A nanobody against [ribosomal protein bS18]-alanine N-acetyltransferase

The starting design is a 126-residue nanobody that sets all three CDR loops against its target, the [ribosomal protein bS18]-alanine N-acetyltransferase of Ruminococcus. Every structure described here, and every gain, loss or neutral result, is computed rather than measured. Numbering is sequential along each chain and follows no antibody scheme.

Target sequence: MQQKVEIVPAAEADLPEILSLAKAAFPDPWTEQQFRQTMCCCYNRIWCARAAGEFCGYAAVSLAGDAVNLDDIAVAPAFRRQGIGRQLLDWAHRQFPENEFWLEVRESNAAAIALYESAGYRQVGFRKRYYRDPEEGAVLMTREVKKT

Starting design: EVQLQASGGGLVQAGGSLRLSCAASGRTDSIKFTAWFRQAPGKEREFVTAIDLLIGATSYTDSVKGRFTISRDNAKNTVYLEMNSLKPEDTAVYYCATSERGSWRDFYMPEYYDYWGQGTQVTVSS

Predicted starting complex, target first:
Amino acid sequence: MQQKVEIVPAAEADLPEILSLAKAAFPDPWTEQQFRQTMCCCYNRIWCARAAGEFCGYAAVSLAGDAVNLDDIAVAPAFRRQGIGRQLLDWAHRQFPENEFWLEVRESNAAAIALYESAGYRQVGFRKRYYRDPEEGAVLMTREVKKT
Amino acid sequence: EVQLQASGGGLVQAGGSLRLSCAASGRTDSIKFTAWFRQAPGKEREFVTAIDLLIGATSYTDSVKGRFTISRDNAKNTVYLEMNSLKPEDTAVYYCATSERGSWRDFYMPEYYDYWGQGTQVTVSS
Repeated sequence: MQQKVEIVPAAEADLPEILSLAKAAFPDPWTEQQFRQTMCCCYNRIWCARAAGEFCGYAAVSLAGDAVNLDDIAVAPAFRRQGIGRQLLDWAHRQFPENEFWLEVRESNAAAIALYESAGYRQVGFRKRYYRDPEEGAVLMTREVKKT
Repeated sequence: EVQLQASGGGLVQAGGSLRLSCAASGRTDSIKFTAWFRQAPGKEREFVTAIDLLIGATSYTDSVKGRFTISRDNAKNTVYLEMNSLKPEDTAVYYCATSERGSWRDFYMPEYYDYWGQGTQVTVSS
């Protein structure tokens, strides 16, 4: 099942909905200050997904040299299981077609790992005690660029 | 807990080169980022470069891009900064710092680094 969405750069007006979703989706969400810093920084991109004007989710990435790090991706509960997470991922990949993508994900987050694997990511490493609340390791995943 | 020893600073003429070292000891297997910051007299500490020790991804501030190269030797727990084509404005105390849980959104900010070396002076004469 796939919901049609419009994906656009996040604006300050989107921040309340992004913050509300982040609090609901993550045990250790970014603070409002952290989101505001990323919205003003040339090293960062944040996008929102909307269906018929209704907020569905967001993605955030950071530029690290020739690599792009996927910092956050979340889909509002009412819109889950409609392919929106994958659409946000595919959108991010299309914005940086020449860049390798990297991410960390909680080792216990089987659903997110499966999503990333379906989008061409592979597991390549591990960071001990990377996350807090609760303390947990992170699986390190990468998506390589296809050159031809 | 990580201890950092920065070394390799000195006096060099403009156009010259230096290689800085940052040797880490203690609990080094959890380090994500090692970065170099610098501070000229009367100025705030500023970001120079960082490397993710596991994946090797790097970032550089614009003023040093193409002139400075950060690299790692994980076997020696040491990170290097090769500084070429040095300019008088590169004169500063250079500090290395490490972060265990840093993020690519904030790697350029000193407050997100957990451990700091004592610094090494680089002086570039005209």

In CDR1, Asp29 and Lys32 form salt bridges with target Lys128 and Glu104, respectively. In CDR2, Asp52 pairs with target Arg127, while Leu54 and Ile55 cover a patch made of target Trp102, Arg127 and Leu140. CDR3 spreads widely: Arg101 lies along target Tyr130 and Arg132, Trp104 on target Ala64 and Asn69, Arg105 against target Trp30, and Tyr108 against target Cys41 and Tyr43. Each candidate is made by editing the reference, the best binder so far, and is compared with it.

1. Lys32→Tyr in CDR1 and Ala57→Ile in CDR2 together leave the ranking about the same. Tyr32 gives up lysine's salt bridge to target Glu104 and its contact with Tyr130, and hydrogen-bonds to the backbone of target Lys128 instead. Ile57 reaches target Ala64, Ala67 and Trp102, while binder Leu54 and Arg101 lose some contacts. Gains and losses may cancel, and the starting design remains the reference.

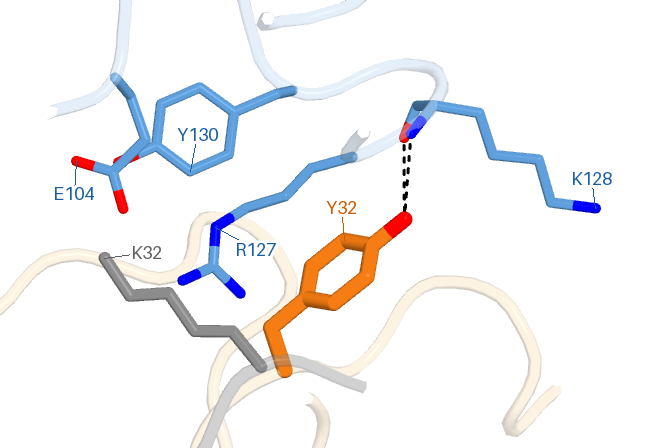
Lys32→Tyr, with the old side chain gray, the new one orange, and target Glu104, Arg127, Lys128 and Tyr130 blue. Throughout, dashed lines are the polar contacts of just the one model drawn; the text counts only contacts that most of the models share.

2. The CDR2 edits Asp52→Phe, Thr58→Tyr and Ser59→Gly give a far poorer predicted binder and are dropped. In the reference, Asp52 pairs with target Arg127, Thr58 makes a backbone hydrogen bond with target Gly65, and Ser59 grazes the same glycine. The candidate cannot be placed reliably, so its contacts are unknown. Lost charge pairing, added bulk or a looser backbone could each contribute.

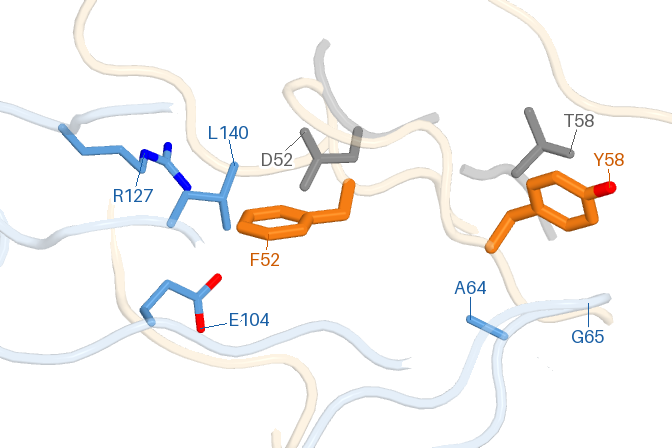
Asp52→Phe and Thr58→Tyr, with target Ala64, Gly65, Glu104, Arg127 and Leu140.

3. With Ala57→Ile alone, predicted affinity is higher, and this candidate becomes the reference. Alanine scarcely reaches target Ala64, whereas isoleucine rests against Ala64, Ala67 and Trp102. A branched hydrocarbon suits this patch of methyl groups and an indole ring, and probably helps by burying it. The comparison also suggests that Lys32→Tyr offsets this benefit in candidate 1.

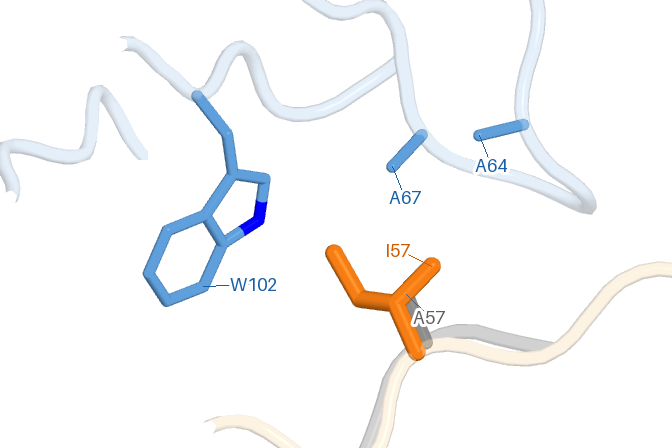
Ala57→Ile, with target Ala64, Ala67 and Trp102.

4. Asp29→Glu, Ser59→His and Tyr112→Leu, one edit in each CDR, have a negative predicted effect. Asp29, which in the current reference pairs with target Arg129, gives way to a glutamate with no lasting partner. Leu112 loses tyrosine's light contact with target Gln34 and Gln37. His59 does settle against target Tyr43 and Ala64, but its own effect cannot be separated from the others. None of the edits is kept.

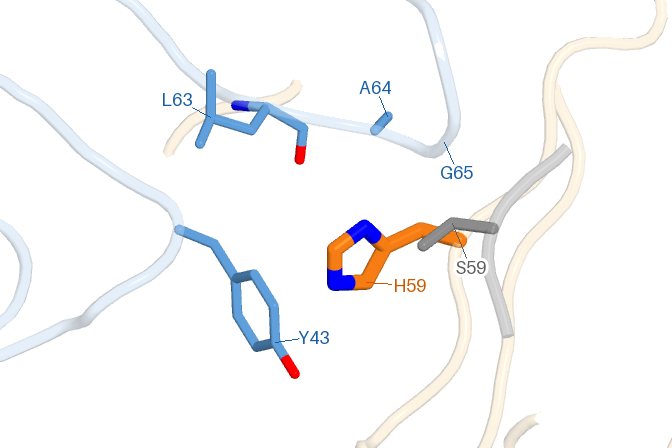
Ser59→His, with target Tyr43, Leu63, Ala64 and Gly65.

5. Ser59→Lys in CDR2 makes the nanobody much less likely to bind, by the model. Serine only brushes target Gly65, and no dependable arrangement emerges for the lysine variant. A long, charged side chain may be hard to accommodate beside uncharged target Tyr43, Leu63 and Ala64. Serine stays, an example of a residue that makes little contact yet is sensitive to replacement.

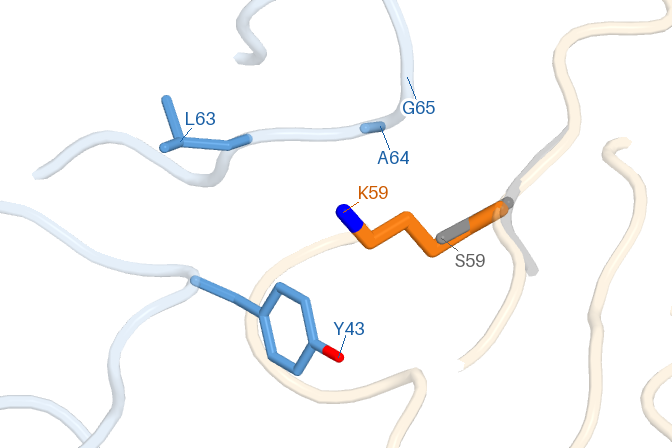
Ser59→Lys, with target Tyr43, Leu63, Ala64 and Gly65.

6. The candidate with Arg101→Trp in CDR3 ranks far lower and is set aside. Arginine hydrogen-bonds to the backbone of target Arg129 and Tyr130, despite the like charge of nearby Arg132. Tryptophan lies against these residues without those bonds. Their loss is a plausible cause, and new contacts elsewhere, such as binder Phe107 with target Tyr43, do not compensate.

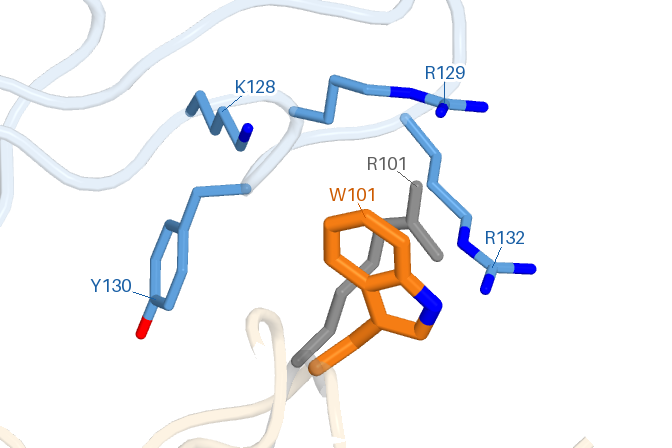
Arg101→Trp, with target Lys128, Arg129, Tyr130 and Arg132.

7. For Ser103→Gly with Arg105→Leu, both in CDR3, the predicted effect is strongly negative. Leu105 retains contact with target Trp30 and the backbone hydrogen bond to Ser62, but lacks arginine's hydrogen bond to target Gln34 and its reach to Thr38. Position 103 is marginal in either form. Binder Arg101 also loses its bonds to the target backbone, suggesting that the disturbance spreads along the loop. The reference stands.

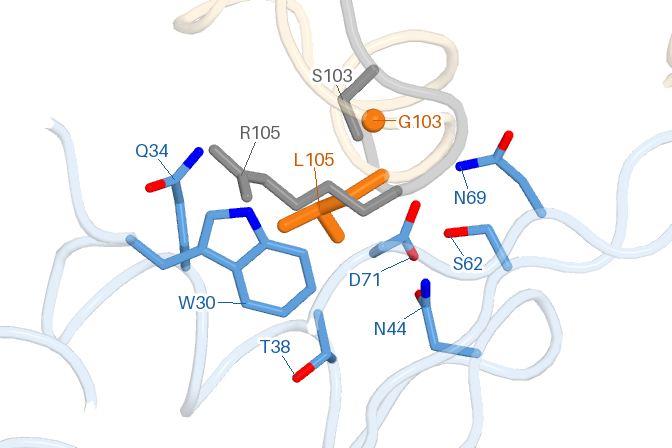
Arg105→Leu and Ser103→Gly, with target residues including Trp30, Gln34, Thr38, Ser62 and Asp71.

8. Ile57→Thr in CDR2 lowers predicted affinity. Threonine is also branched, but it is smaller and polar, and it only skims target Ala64 where isoleucine covers Ala64, Ala67 and Trp102. Together with the alanine comparison, this suggests that the patch rewards nonpolar reach. Ile57 is retained.

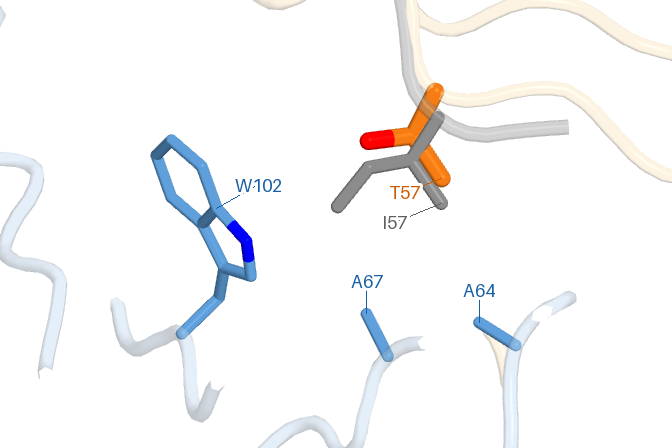
Ile57→Thr, with target Ala64, Ala67 and Trp102.

9. Thr58→Ser in CDR2 and Met109→Leu in CDR3 yield a better predicted binder, and both edits enter the reference. Serine, like threonine, sits at the fringe of target Ala64 and Gly65. Leucine makes less contact with target Gln37 than methionine does. The contacts do not explain the gain, and neither edit can be credited alone.

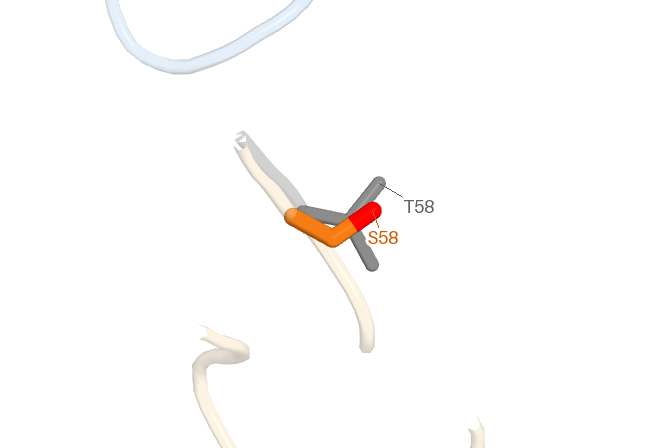
Thr58→Ser, with no target residue close enough to be drawn.

10. When Lys32→Tyr is made alone, predicted affinity is much lower. Tyrosine stays against target Arg127 and Tyr130, but exchanges the salt bridge to Glu104 and the hydrogen bond to Tyr130 for a bond to the target's Lys128 backbone. Binder Leu54 and Ile55 both leave target Leu140, and binder Arg101 loses its bond to target Arg129. In this background, the ring seems to unsettle its neighbours as well as removing a charge pair. The reference is unchanged.

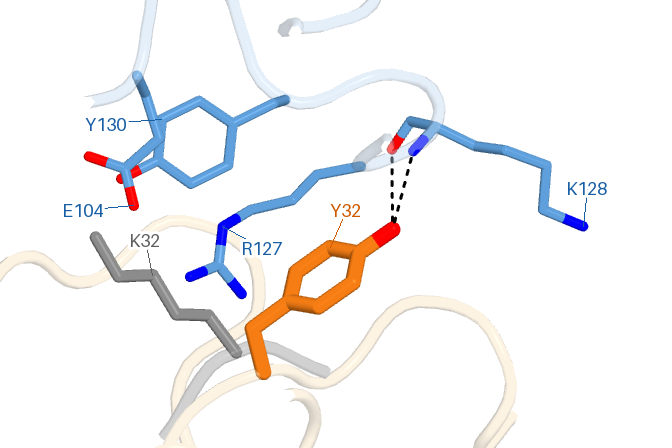
Lys32→Tyr, with target Glu104, Arg127, Lys128 and Tyr130.

11. Combining Lys32→Tyr with the CDR2 edits Leu54→Ile and Ser58→Thr gives a candidate that ranks far lower. Tyr32 makes the same exchange as before. Ile54, branched closer to the backbone than leucine, hardly reaches target Arg127 and Leu140, and position 58 remains peripheral. Binder Ile55 and Arg101 lose contacts too, and gains around target Tyr43 and Asn44 appear insufficient. The combination is discarded.

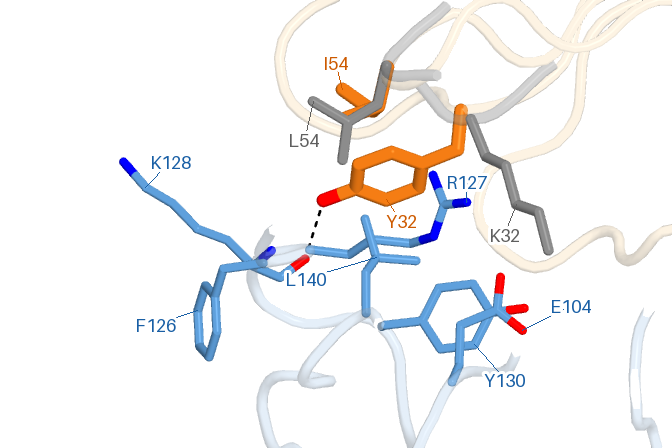
Lys32→Tyr and Leu54→Ile, with target residues including Glu104, Arg127, Tyr130 and Leu140.

12. Combining Lys32→Tyr with Ile55→Thr in CDR2 and Asp106→Gly in CDR3 gives a candidate that ranks higher and becomes the reference. Tyr32 again trades target Glu104 for the Lys128 backbone. Thr55 keeps target Trp102 but releases Leu140, and position 106 shifts its faint contact from target Gln34 to Trp30. Elsewhere, binder Ile57 gains contact with target Ala67, Ser59 meets target Ala64, and the Trp104 backbone hydrogen-bonds to target Ser62. Since Tyr32 alone is unfavorable, one or both of the smaller residues may let the loops seat differently.

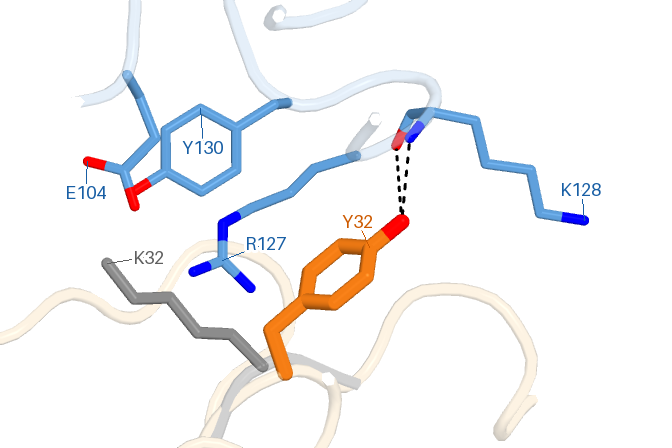
Lys32→Tyr, with target Glu104, Arg127, Lys128 and Tyr130.

13. Tyr32→Asp, Ile57→Lys and Trp104→Leu, spread over the three CDRs, produce a much poorer predicted binder. Asp32 retains only a trace of contact with target Arg127. Lys57 finds a salt bridge with target Glu100 but abandons Ala64 and Ala67. Leu104 meets target Asn69 and Trp102 while losing Ala64 and the bond to Ser62. The whole nanobody shifts, and the new charge pair apparently cannot repay the lost packing. No edit is carried forward.

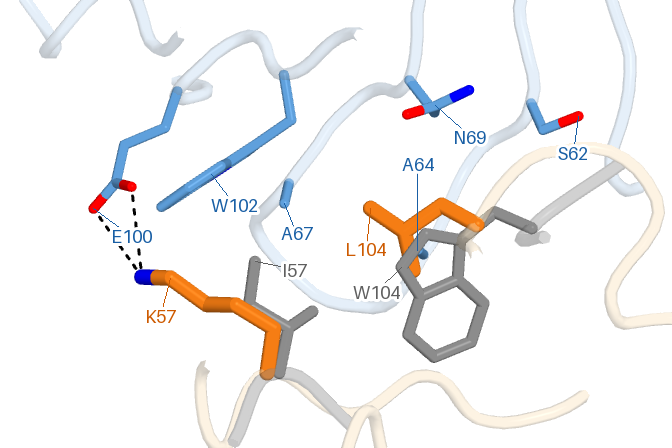
Trp104→Leu and Ile57→Lys, with target Ser62, Ala64, Ala67, Asn69, Glu100 and Trp102.

14. With Ile57→Ala in CDR2 and Arg101→Asn in CDR3, the design is less likely to bind, by the model. Ala57 leaves the patch of target Ala64, Ala67 and Trp102. Asn101 rests on target Tyr130 instead of Arg132, removing a close approach of like charges. Earlier results at position 57 make the lost nonpolar contact a likely contributor. The reference holds.

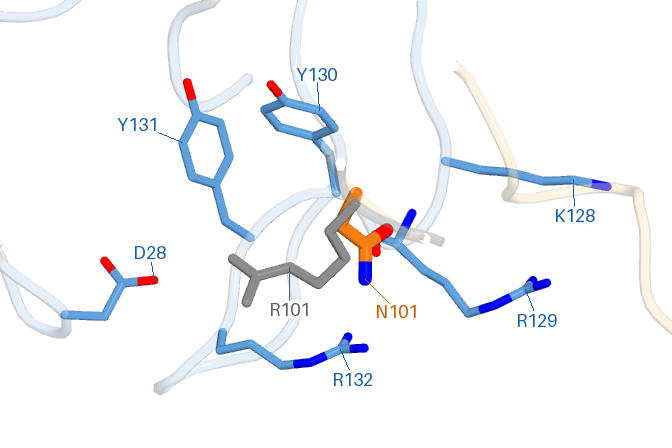
Arg101→Asn, with target Asp28 and Lys128 through Arg132.

15. The predicted effect of Ser58→Thr in CDR2 with Ser103→Trp in CDR3 is negative. Position 58 still only borders target Ala64 and Gly65, and tryptophan, for all its size, engages target Tyr130 as faintly as serine does. The contacts offer no clear cause, and both serines stay.

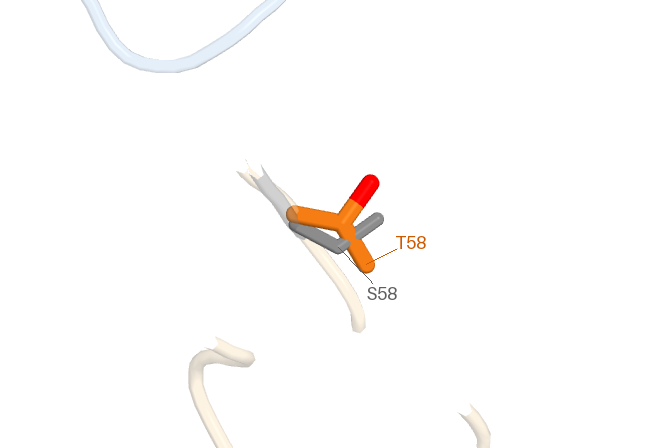
Ser58→Thr, with no target residue close enough to be drawn.

16. Tyr112→Trp in CDR3 leaves predicted affinity essentially unchanged. Either ring lies against target Trp30 and Gln34, although only tyrosine hydrogen-bonds to the glutamine. Aromatic contact may therefore matter more here than that bond. The reference keeps tyrosine.

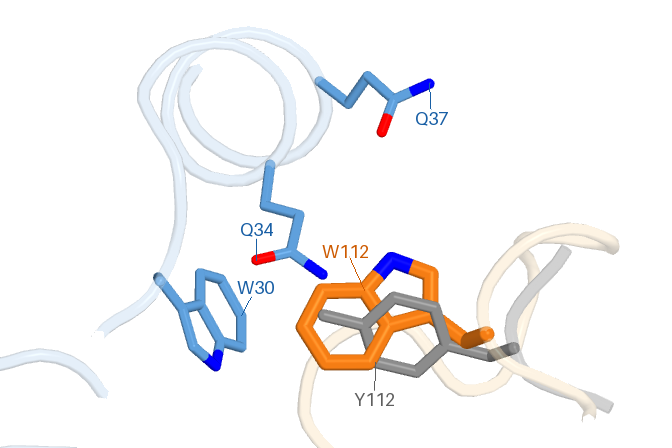
Tyr112→Trp, with target Trp30, Gln34 and Gln37.

17. A candidate carrying the CDR3 edits Arg101→Phe and Trp104→Met ranks lower. Phe101 keeps target Arg132 and adds Arg129. Met104 holds target Asn69 but loses Ala64, and its backbone hydrogen bond moves from target Ser62 to Tyr130. Binder Phe107 picks up target Leu63 and Ala64. A flexible chain may be a poor substitute for the broad indole, though either edit could be responsible, and neither is kept.

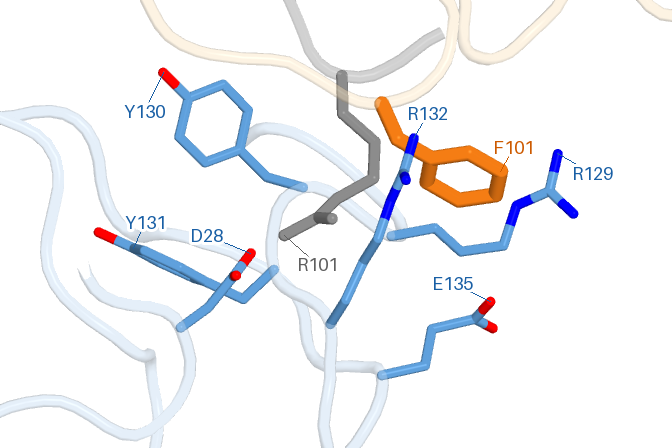
Arg101→Phe, with target residues including Arg129, Tyr130, Arg132 and Glu135.

The best design overall is candidate 12, which ranks far above the start and has a confidently predicted interface. It carries Lys32→Tyr, Ile55→Thr, Ala57→Ile, Thr58→Ser, Asp106→Gly and Met109→Leu.

Final design: EVQLQASGGGLVQAGGSLRLSCAASGRTDSIYFTAWFRQAPGKEREFVTAIDLLTGISSYTDSVKGRFTISRDNAKNTVYLEMNSLKPEDTAVYYCATSERGSWRGFYLPEYYDYWGQGTQVTVSS

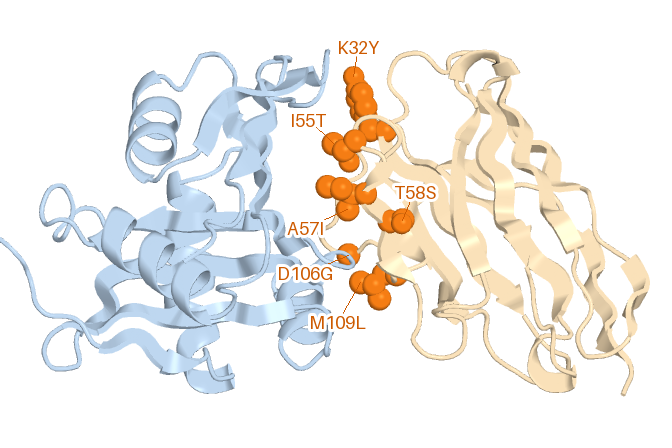
The final complex, with the target pale blue, the binder pale orange, and side chains that differ from the start as orange spheres.

Against this target, the predictions most clearly favor a sizeable nonpolar side chain at binder position 57, where isoleucine covers target Ala64, Ala67 and Trp102. In CDR3 they favor arginine at 101, beside the target's Arg129 to Arg132 loop, and accept tyrosine or tryptophan at 112. On the evidence of combined edits, they also favor keeping Trp104 over target Ala64 and Asn69, and Arg105, which ends against target Trp30 and paired with Asp72. In the final model, binder Asp29 and Asp52 pair with target Arg129 and Arg127, while binder Phe47, Phe107 and Tyr108 gather around target Tyr43.

The predictions favor Tyr32 only in the company of Thr55 and Gly106, and support Ser58 and Leu109 as a pair. They disfavor lysine at 59, tryptophan at 101 and a smaller side chain at 57, as well as combinations that strip the acidic residues of their arginine partners.